Q: The target is a bacterial HicB-like antitoxin domain-containing protein, and the binder is a nanobody.

Target sequence: MLITFKLEKDGKKWHAFCPELEGCHTFGATKEEALKNLKDAVMLYMEDEIENQSMKAVITVVELHKKASHV

Starting nanobody, numbered sequentially: QVQLVETGGGLVQPGGSLRLSCAASGFDFSDSAYGWARQVPGKGLEWVSYILATGSTYYQDSVKGRFTISRDNAKSTVYLQMNSLKPEDTAVYYCATFYYDDDTGNVFISWGQGTQVTVSS

A model of the two together, with the target as the first chain:
Amino acid sequence: MLITFKLEKDGKKWHAFCPELEGCHTFGATKEEALKNLKDAVMLYMEDEIENQSMKAVITVVELHKKASHV
Amino acid sequence: QVQLVETGGGLVQPGGSLRLSCAASGFDFSDSAYGWARQVPGKGLEWVSYILATGSTYYQDSVKGRFTISRDNAKSTVYLQMNSLKPEDTAVYYCATFYYDDDTGNVFISWGQGTQVTVSS
Repeated sequence: MLITFKLEKDGKKWHAFCPELEGCHTFGATKEEALKNLKDAVMLYMEDEIENQSMKAVITVVELHKKASHV
Repeated sequence: QVQLVETGGGLVQPGGSLRLSCAASGFDFSDSAYGWARQVPGKGLEWVSYILATGSTYYQDSVKGRFTISRDNAKSTVYLQMNSLKPEDTAVYYCATFYYDDDTGNVFISWGQGTQVTVSS
């Protein structure tokens, strides 16, 4: 199963989220903290799937950058 | 102190609309992110929508196209416009903020007290 973690800076904090799992949004003071919080949230979300189907996940991390709105 | 006050809940018929407001004080409104979560009695919290300090927005799939989150930095207020309401939208709606604390270098979450939304004939 392929899971994407997206990461972006938001003011003095970081926002991390998983678009494949709705509701998985986390915040942290550093990149590492936000990603750790997201990993923990996703692991709880997948706990039932792991019990039922021996699922493995390949995690890809993508850092988002703010872009000009007309490009 | 950090304070969030939700208003705008009430009773509405299916297909109706409500606008929730979340008035914020005691922290840097413009640098903070906000979310709306909801709780049906006897169930856990579920996140509904987020708005970042950058203005980026995110929605759970079940509300996309019906709900719109927005913010007014001049009024230190976050809104949730809820259209095409369904009985399953019935819940207590909570505003939350994610803010950076300069004294500790940590990000915290703080919650309002909630406002009831009831969608029923």

A: All structures and binding outcomes here are computed predictions, not measurements.

Q: Is the first trial, A33I with D102P, likely to hurt the interaction?

A: Yes, it is predicted to hurt badly. The binder's Ala33 in CDR1 rests on target Phe27, and its Asp102 in CDR3 forms a salt bridge with target Lys12. The variant has no reliable bound structure. Isoleucine may crowd the ring, and proline cannot supply the charge, but their effects can't be separated.

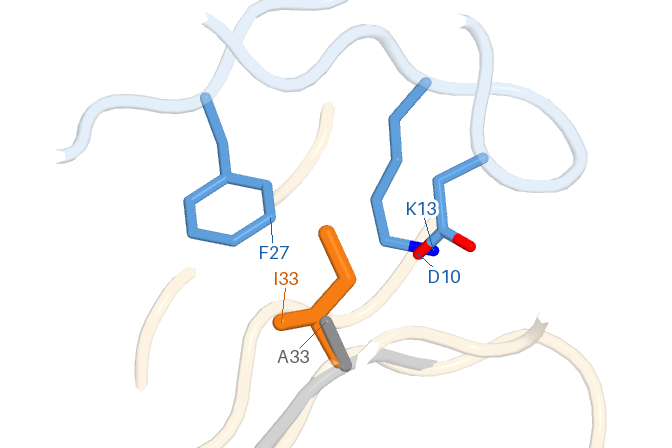
A33I overlaid on the earlier pose near target Asp10, Lys13 and Phe27, with the old side chain gray, the new one orange and target residues blue. Throughout, dashed lines are the polar contacts of just the one model drawn; the text follows the consensus of the predictions, so the two can differ.

Q: If the binder carried V107T, would binding get stronger?

A: No, predicted binding weakens sharply. The binder's Val107 in CDR3 lies against target Gly28 and Ala29, and the variant can't be placed with confidence. Threonine is about the same size, which suggests that its hydroxyl suits this small nonpolar patch poorly.

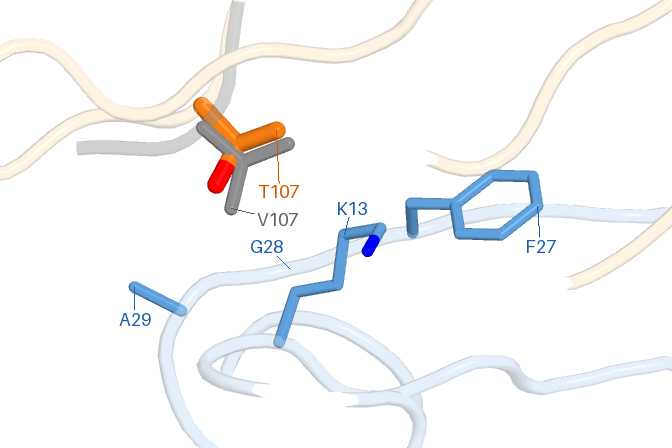
V107T overlaid on the earlier pose, with target Lys13, Phe27, Gly28 and Ala29.

Q: Does Y58F with F98L make the binder less effective?

A: Yes, it is predicted to bind less well, and its position becomes uncertain. The binder's Tyr58 in CDR2 hydrogen-bonds to target Glu8 and contacts His15, Phe17 and His25, while its Phe98 in CDR3 meets target Phe27. The replacements remove a hydroxyl and an aromatic ring, and either loss could matter.

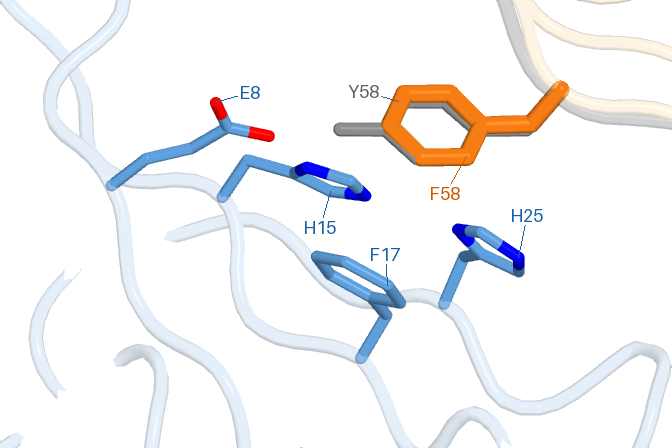
Y58F overlaid on the earlier pose, with target Glu8, His15, Phe17 and His25.

Q: Does Y58M with F98I leave affinity intact?

A: No, computed affinity drops steeply, and no dependable pose emerges. Both binder rings are gone, along with the hydroxyl that reaches target Glu8. Hydrophobic character alone seems insufficient for this pair.

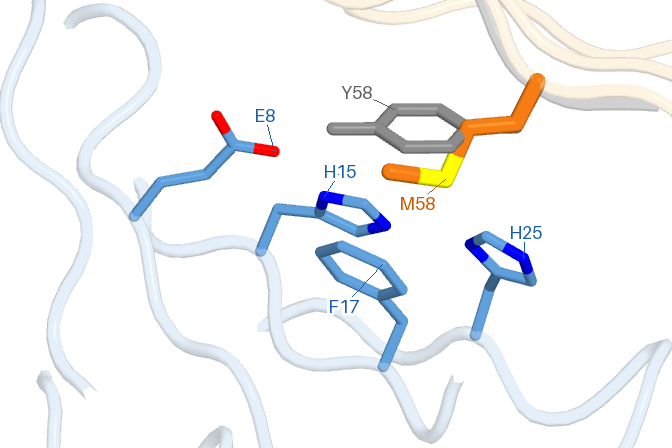
Y58M overlaid on the earlier pose, with target Glu8, His15, Phe17 and His25.

Q: What is your best estimate for Y100W: does it strengthen, weaken or preserve binding?

A: It weakens binding greatly, by this prediction. The binder's Tyr100 in CDR3 sits against target Lys12 and Ala29. Tryptophan's larger ring may not fit there, though there is no trustworthy structure to show it.

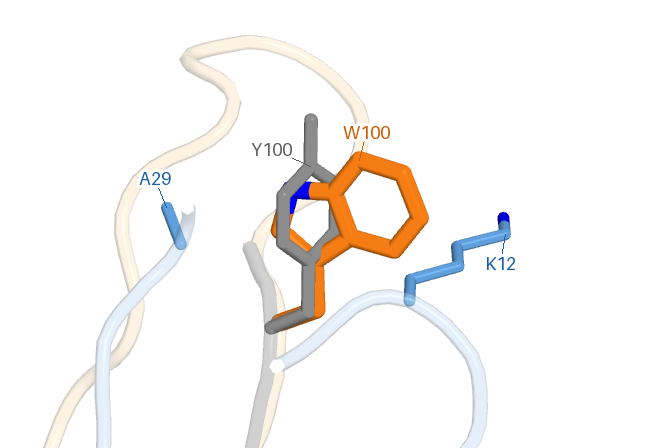
Y100W overlaid on the earlier pose, with target Lys12 and Ala29.

Q: Is Y100W combined with L52I likely to hurt the interaction?

A: Yes, it is predicted to do far worse than the start, still the running best. The binder's Leu52 in CDR2 nestles among target Glu8, Asp10, His15 and Phe27. Isoleucine branches closer to the backbone, but the pose is unresolved and Y100W is damaging alone, so the effect of L52I is unknown.

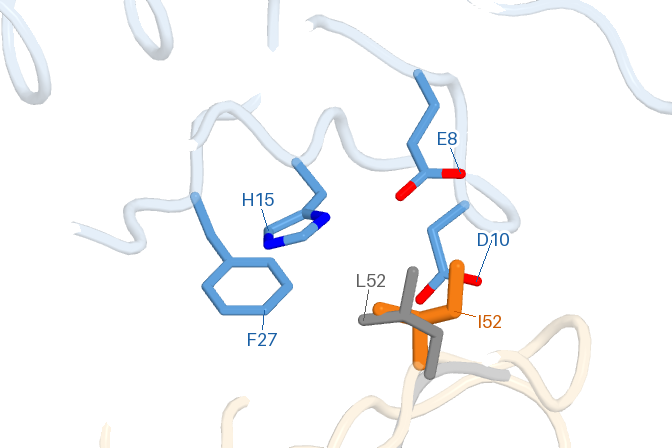
L52I overlaid on the earlier pose, with target Glu8, Asp10, His15 and Phe27.

Q: With A53R, would binding get stronger?

A: No, it is expected to weaken. The binder's Ala53 in CDR2 makes a backbone hydrogen bond to target Asp10. Arginine could complement that acid, but no convincing complex results. A long side chain may be hard to accommodate so close to the target's loop.

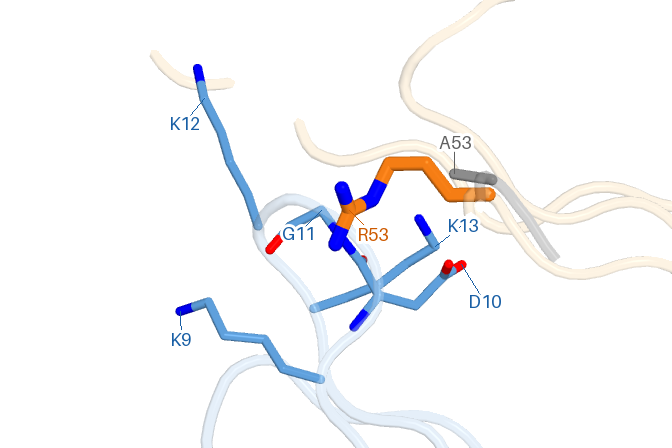
A53R overlaid on the earlier pose, with target Lys9 through Lys13.

Q: Does Y50L with I109Q render the binder less effective?

A: No, more effective in the prediction, and this becomes the running best. In the binder's CDR2, Tyr50 contacts target His25 and Phe27; leucine keeps both and adds His15, perhaps fitting better among the three rings. Binder position 109 in CDR3 has no consistent contact before or after, but neither replacement can be credited alone.

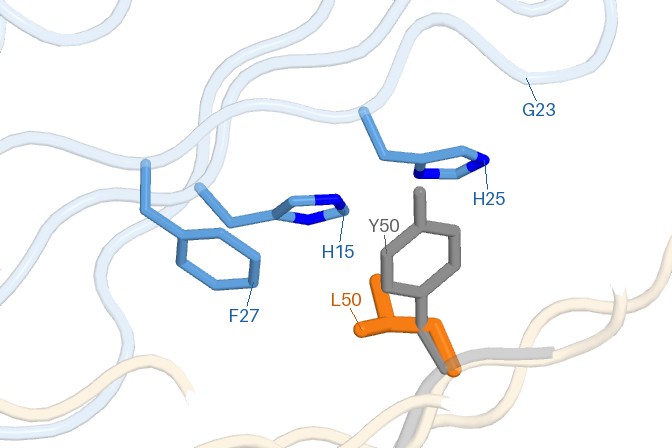
Y50L with target His15, Gly23, His25 and Phe27.

Q: Does S56G leave the affinity of that design intact?

A: Yes, predicted affinity is about the same, and the running best keeps Ser56. Neither residue at this CDR2 position steadily engages the target. Elsewhere, binder Asp31 gains contact with target Lys12 and binder Thr54 gains a hydrogen bond to target Asp10, without evident benefit.

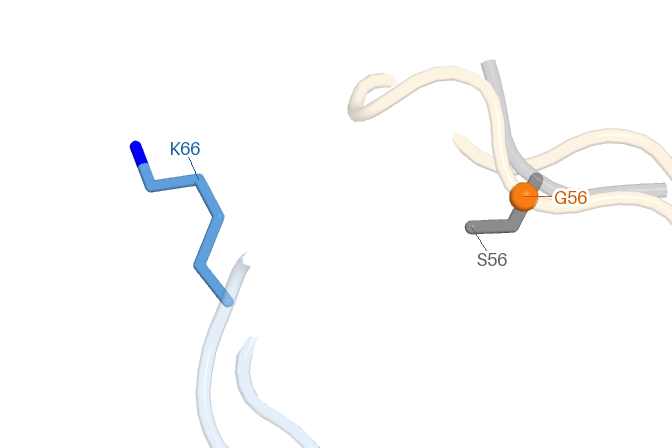
S56G with target Lys66.

Q: Would you estimate that D31Y with L52Y strengthens, weakens or preserves binding?

A: It weakens predicted binding severely, leaving the pose in doubt. The binder's Asp31 in CDR1 hydrogen-bonds to the backbone of target Lys12 and has a backbone hydrogen bond with Lys13. Tyrosine could disrupt that arrangement, while the other new ring could overfill the space binder Leu52 occupies.

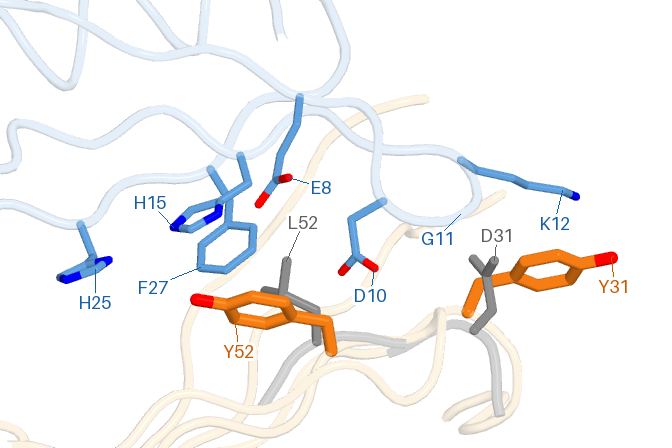
L52Y and D31Y with target Glu8, Asp10, Lys12, His15 and Phe27.

Q: Is L50Y with F98H likely to hurt?

A: Yes, the modelled interaction suffers. Restoring binder Tyr50 gives up the contact with target His15. Binder His98 still meets target Phe27, while binder Tyr100 loses target Ala29. This fits a preference for leucine at 50, without isolating it.

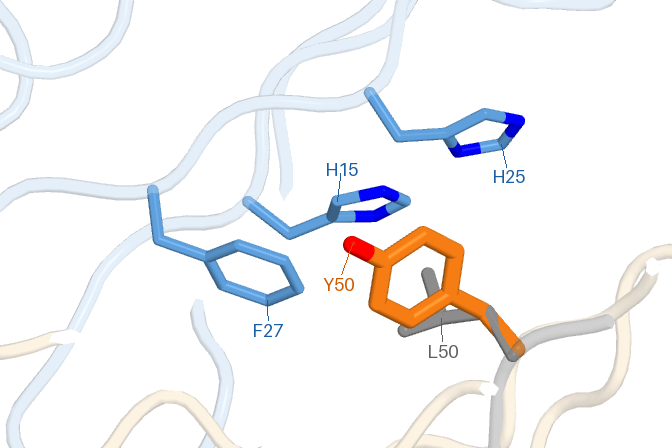
L50Y with target His15, His25 and Phe27.

Q: If the binder carried S56R, would it bind more strongly?

A: Yes, predicted binding gets stronger, and S56R joins the running best. Where serine has no steady partner, binder Arg56 forms a salt bridge with Glu8 on a target strand. Binder Asp31 also gains contact with target Lys12, but S56G does that without benefit, so the charge pair is the likelier cause.

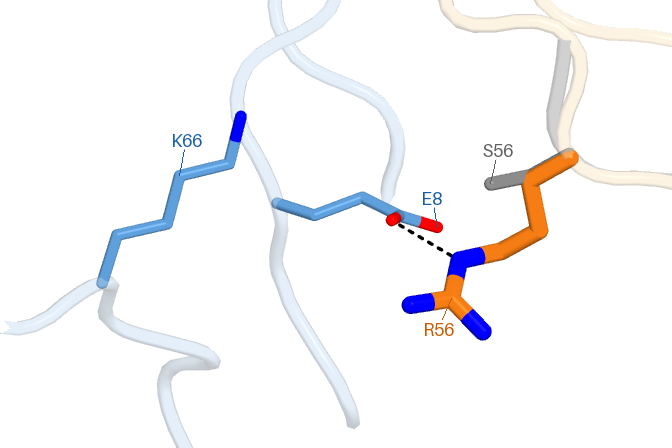
S56R with target Glu8 and Lys66.

Q: Does S32Q with A53Q make binding less effective?

A: Yes, far less effective, as modelled. Binder position 32 in CDR1 only grazes target Lys13 either way, and binder Gln53 keeps the backbone bond to target Asp10. However, binder Asp31 loses its hydrogen bond and packing with target Lys12, and binder Leu50 loses target His15. The added bulk may shift the loops.

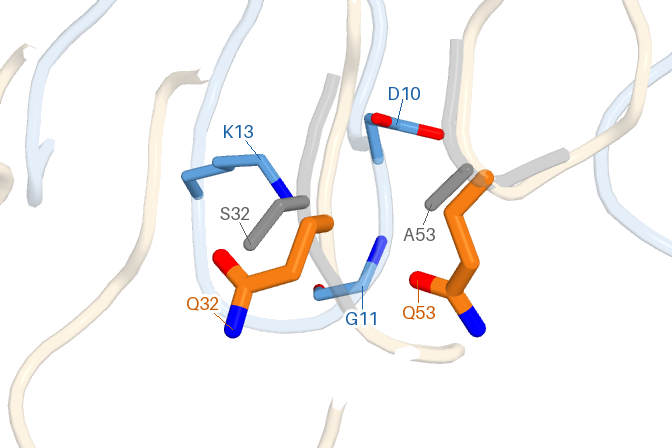
A53Q and S32Q with target Asp10, Gly11 and Lys13.

Q: Does affinity hold up under S32W with A33E?

A: No, predicted affinity falls a long way, with no credible pose. Tryptophan adds bulk near target Lys13, and glutamate puts a charge where the binder's alanine meets target Phe27. Either could be responsible.

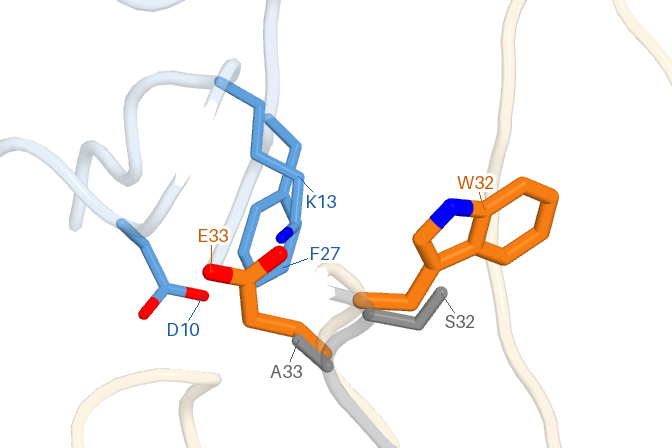
A33E and S32W overlaid on the earlier pose, with target Asp10, Lys13 and Phe27.

Q: What is your estimate for Y34F with F98H: stronger, weaker or unchanged?

A: Stronger, by this prediction, and both enter the running best. Binder position 34 in CDR1 has no stable target contact with either ring, and binder His98 lies against target Phe27 just as phenylalanine does. The contacts don't explain the gain. Since F98H also appears in a losing pair, its partner replacement seems to matter.

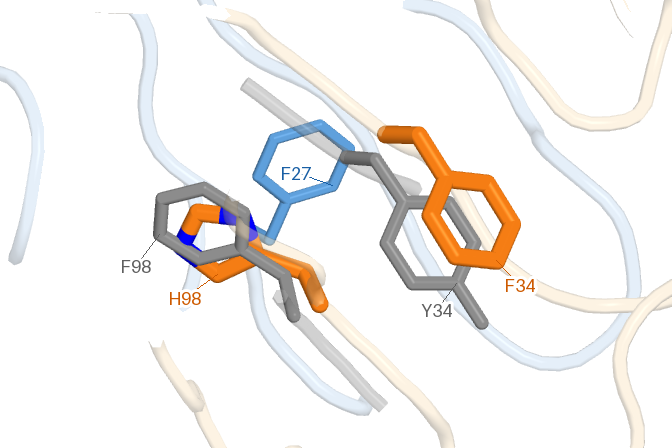
F98H and Y34F with target Phe27.

Q: Is L52F likely to harm the interaction?

A: Yes, the predicted harm is large. Binder Phe52 retains target His15 and Phe27 but loses leucine's contacts with Glu8 and Asp10. The binder's framework Trp47 also loses target Gly23 and His25, and its Leu50 loses target His15. The bigger side chain probably pushes the surfaces apart.

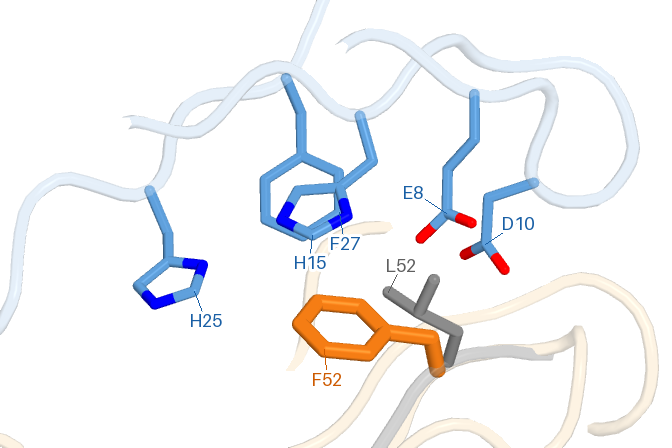
L52F with target Glu8, Asp10, His15, His25 and Phe27.

Q: Would Y59S make binding stronger?

A: No, computed binding stays about the same, and the replacement isn't kept. The binder's Tyr59 in CDR2 has no lasting target contact, and serine only brushes target Glu22, so this side chain appears to contribute little.

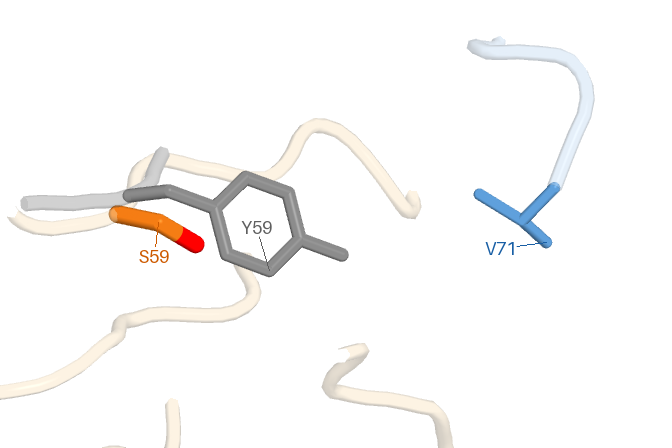
Y59S with target Val71.

Q: Does L50V with Y58P render the binder less effective?

A: Yes, it is predicted to bind much less well. Both positions keep only target His25. Valine loses target His15 and Phe27, while proline loses target His15, Phe17 and the hydrogen bond to Glu8. Binder Asp31 and Val107 also lose packing with target Lys12 and Lys13, respectively. Extra contact between binder Arg56 and target Glu8 apparently can't compensate.

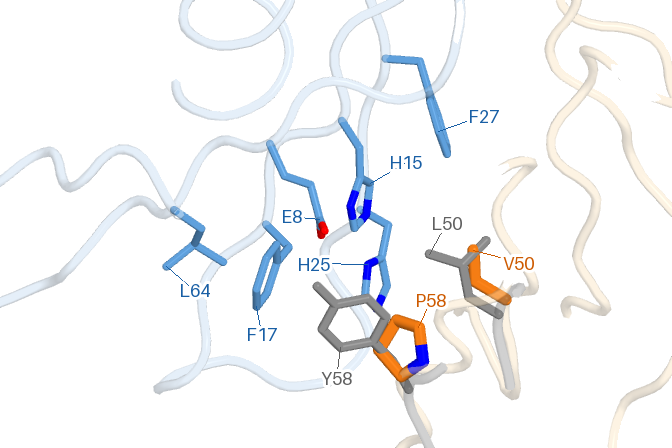
Y58P and L50V with target Glu8, His15, Phe17, His25 and Phe27.

Q: Which design is best overall?

A: The one carrying Y34F, Y50L, S56R, F98H and I109Q. It is predicted to bind far better than the start, with a confidently modelled interface.

Its sequence: QVQLVETGGGLVQPGGSLRLSCAASGFDFSDSAFGWARQVPGKGLEWVSLILATGRTYYQDSVKGRFTISRDNAKSTVYLQMNSLKPEDTAVYYCATHYYDDDTGNVFQSWGQGTQVTVSS

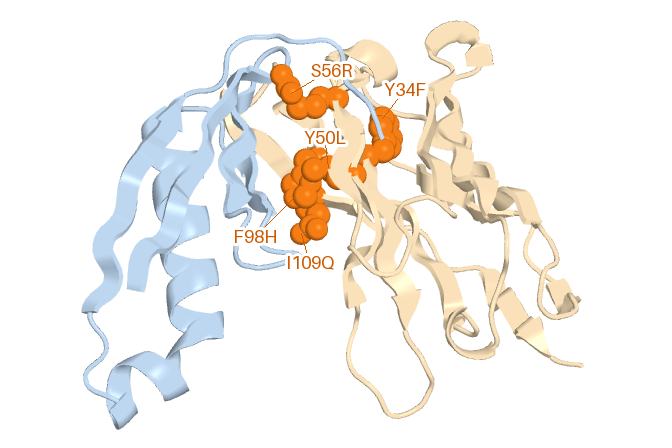
The final complex, with the target pale blue, the binder pale orange and side chains that differ from the start as orange spheres.

Q: What does this target want from a binder?

A: The predictions favor closely fitted side chains over the target's strand residues His15, Phe17, His25 and Phe27. On the binder, that means leucines at 50 and 52, tyrosine at 58, a small alanine at 33 and a ring at 98, where histidine does well alongside Phe34. Target Glu8 takes both a hydrogen bond from binder Tyr58 and a salt bridge from binder Arg56.

Along the target's loop from Asp10 to Lys13, they favor keeping the binder's Asp31, Ala53 and Thr54 for hydrogen bonds, Tyr100 for packing and Asp102 for charge pairing, with nonpolar Val107 against target Gly28 and Ala29.

They argue against extra bulk at binder positions 52, 53 and 100, a hydroxyl at 107, and shrinking 50 and 58 together. Larger residues at 31 to 33 also look unfavorable, though that evidence comes only from paired replacements.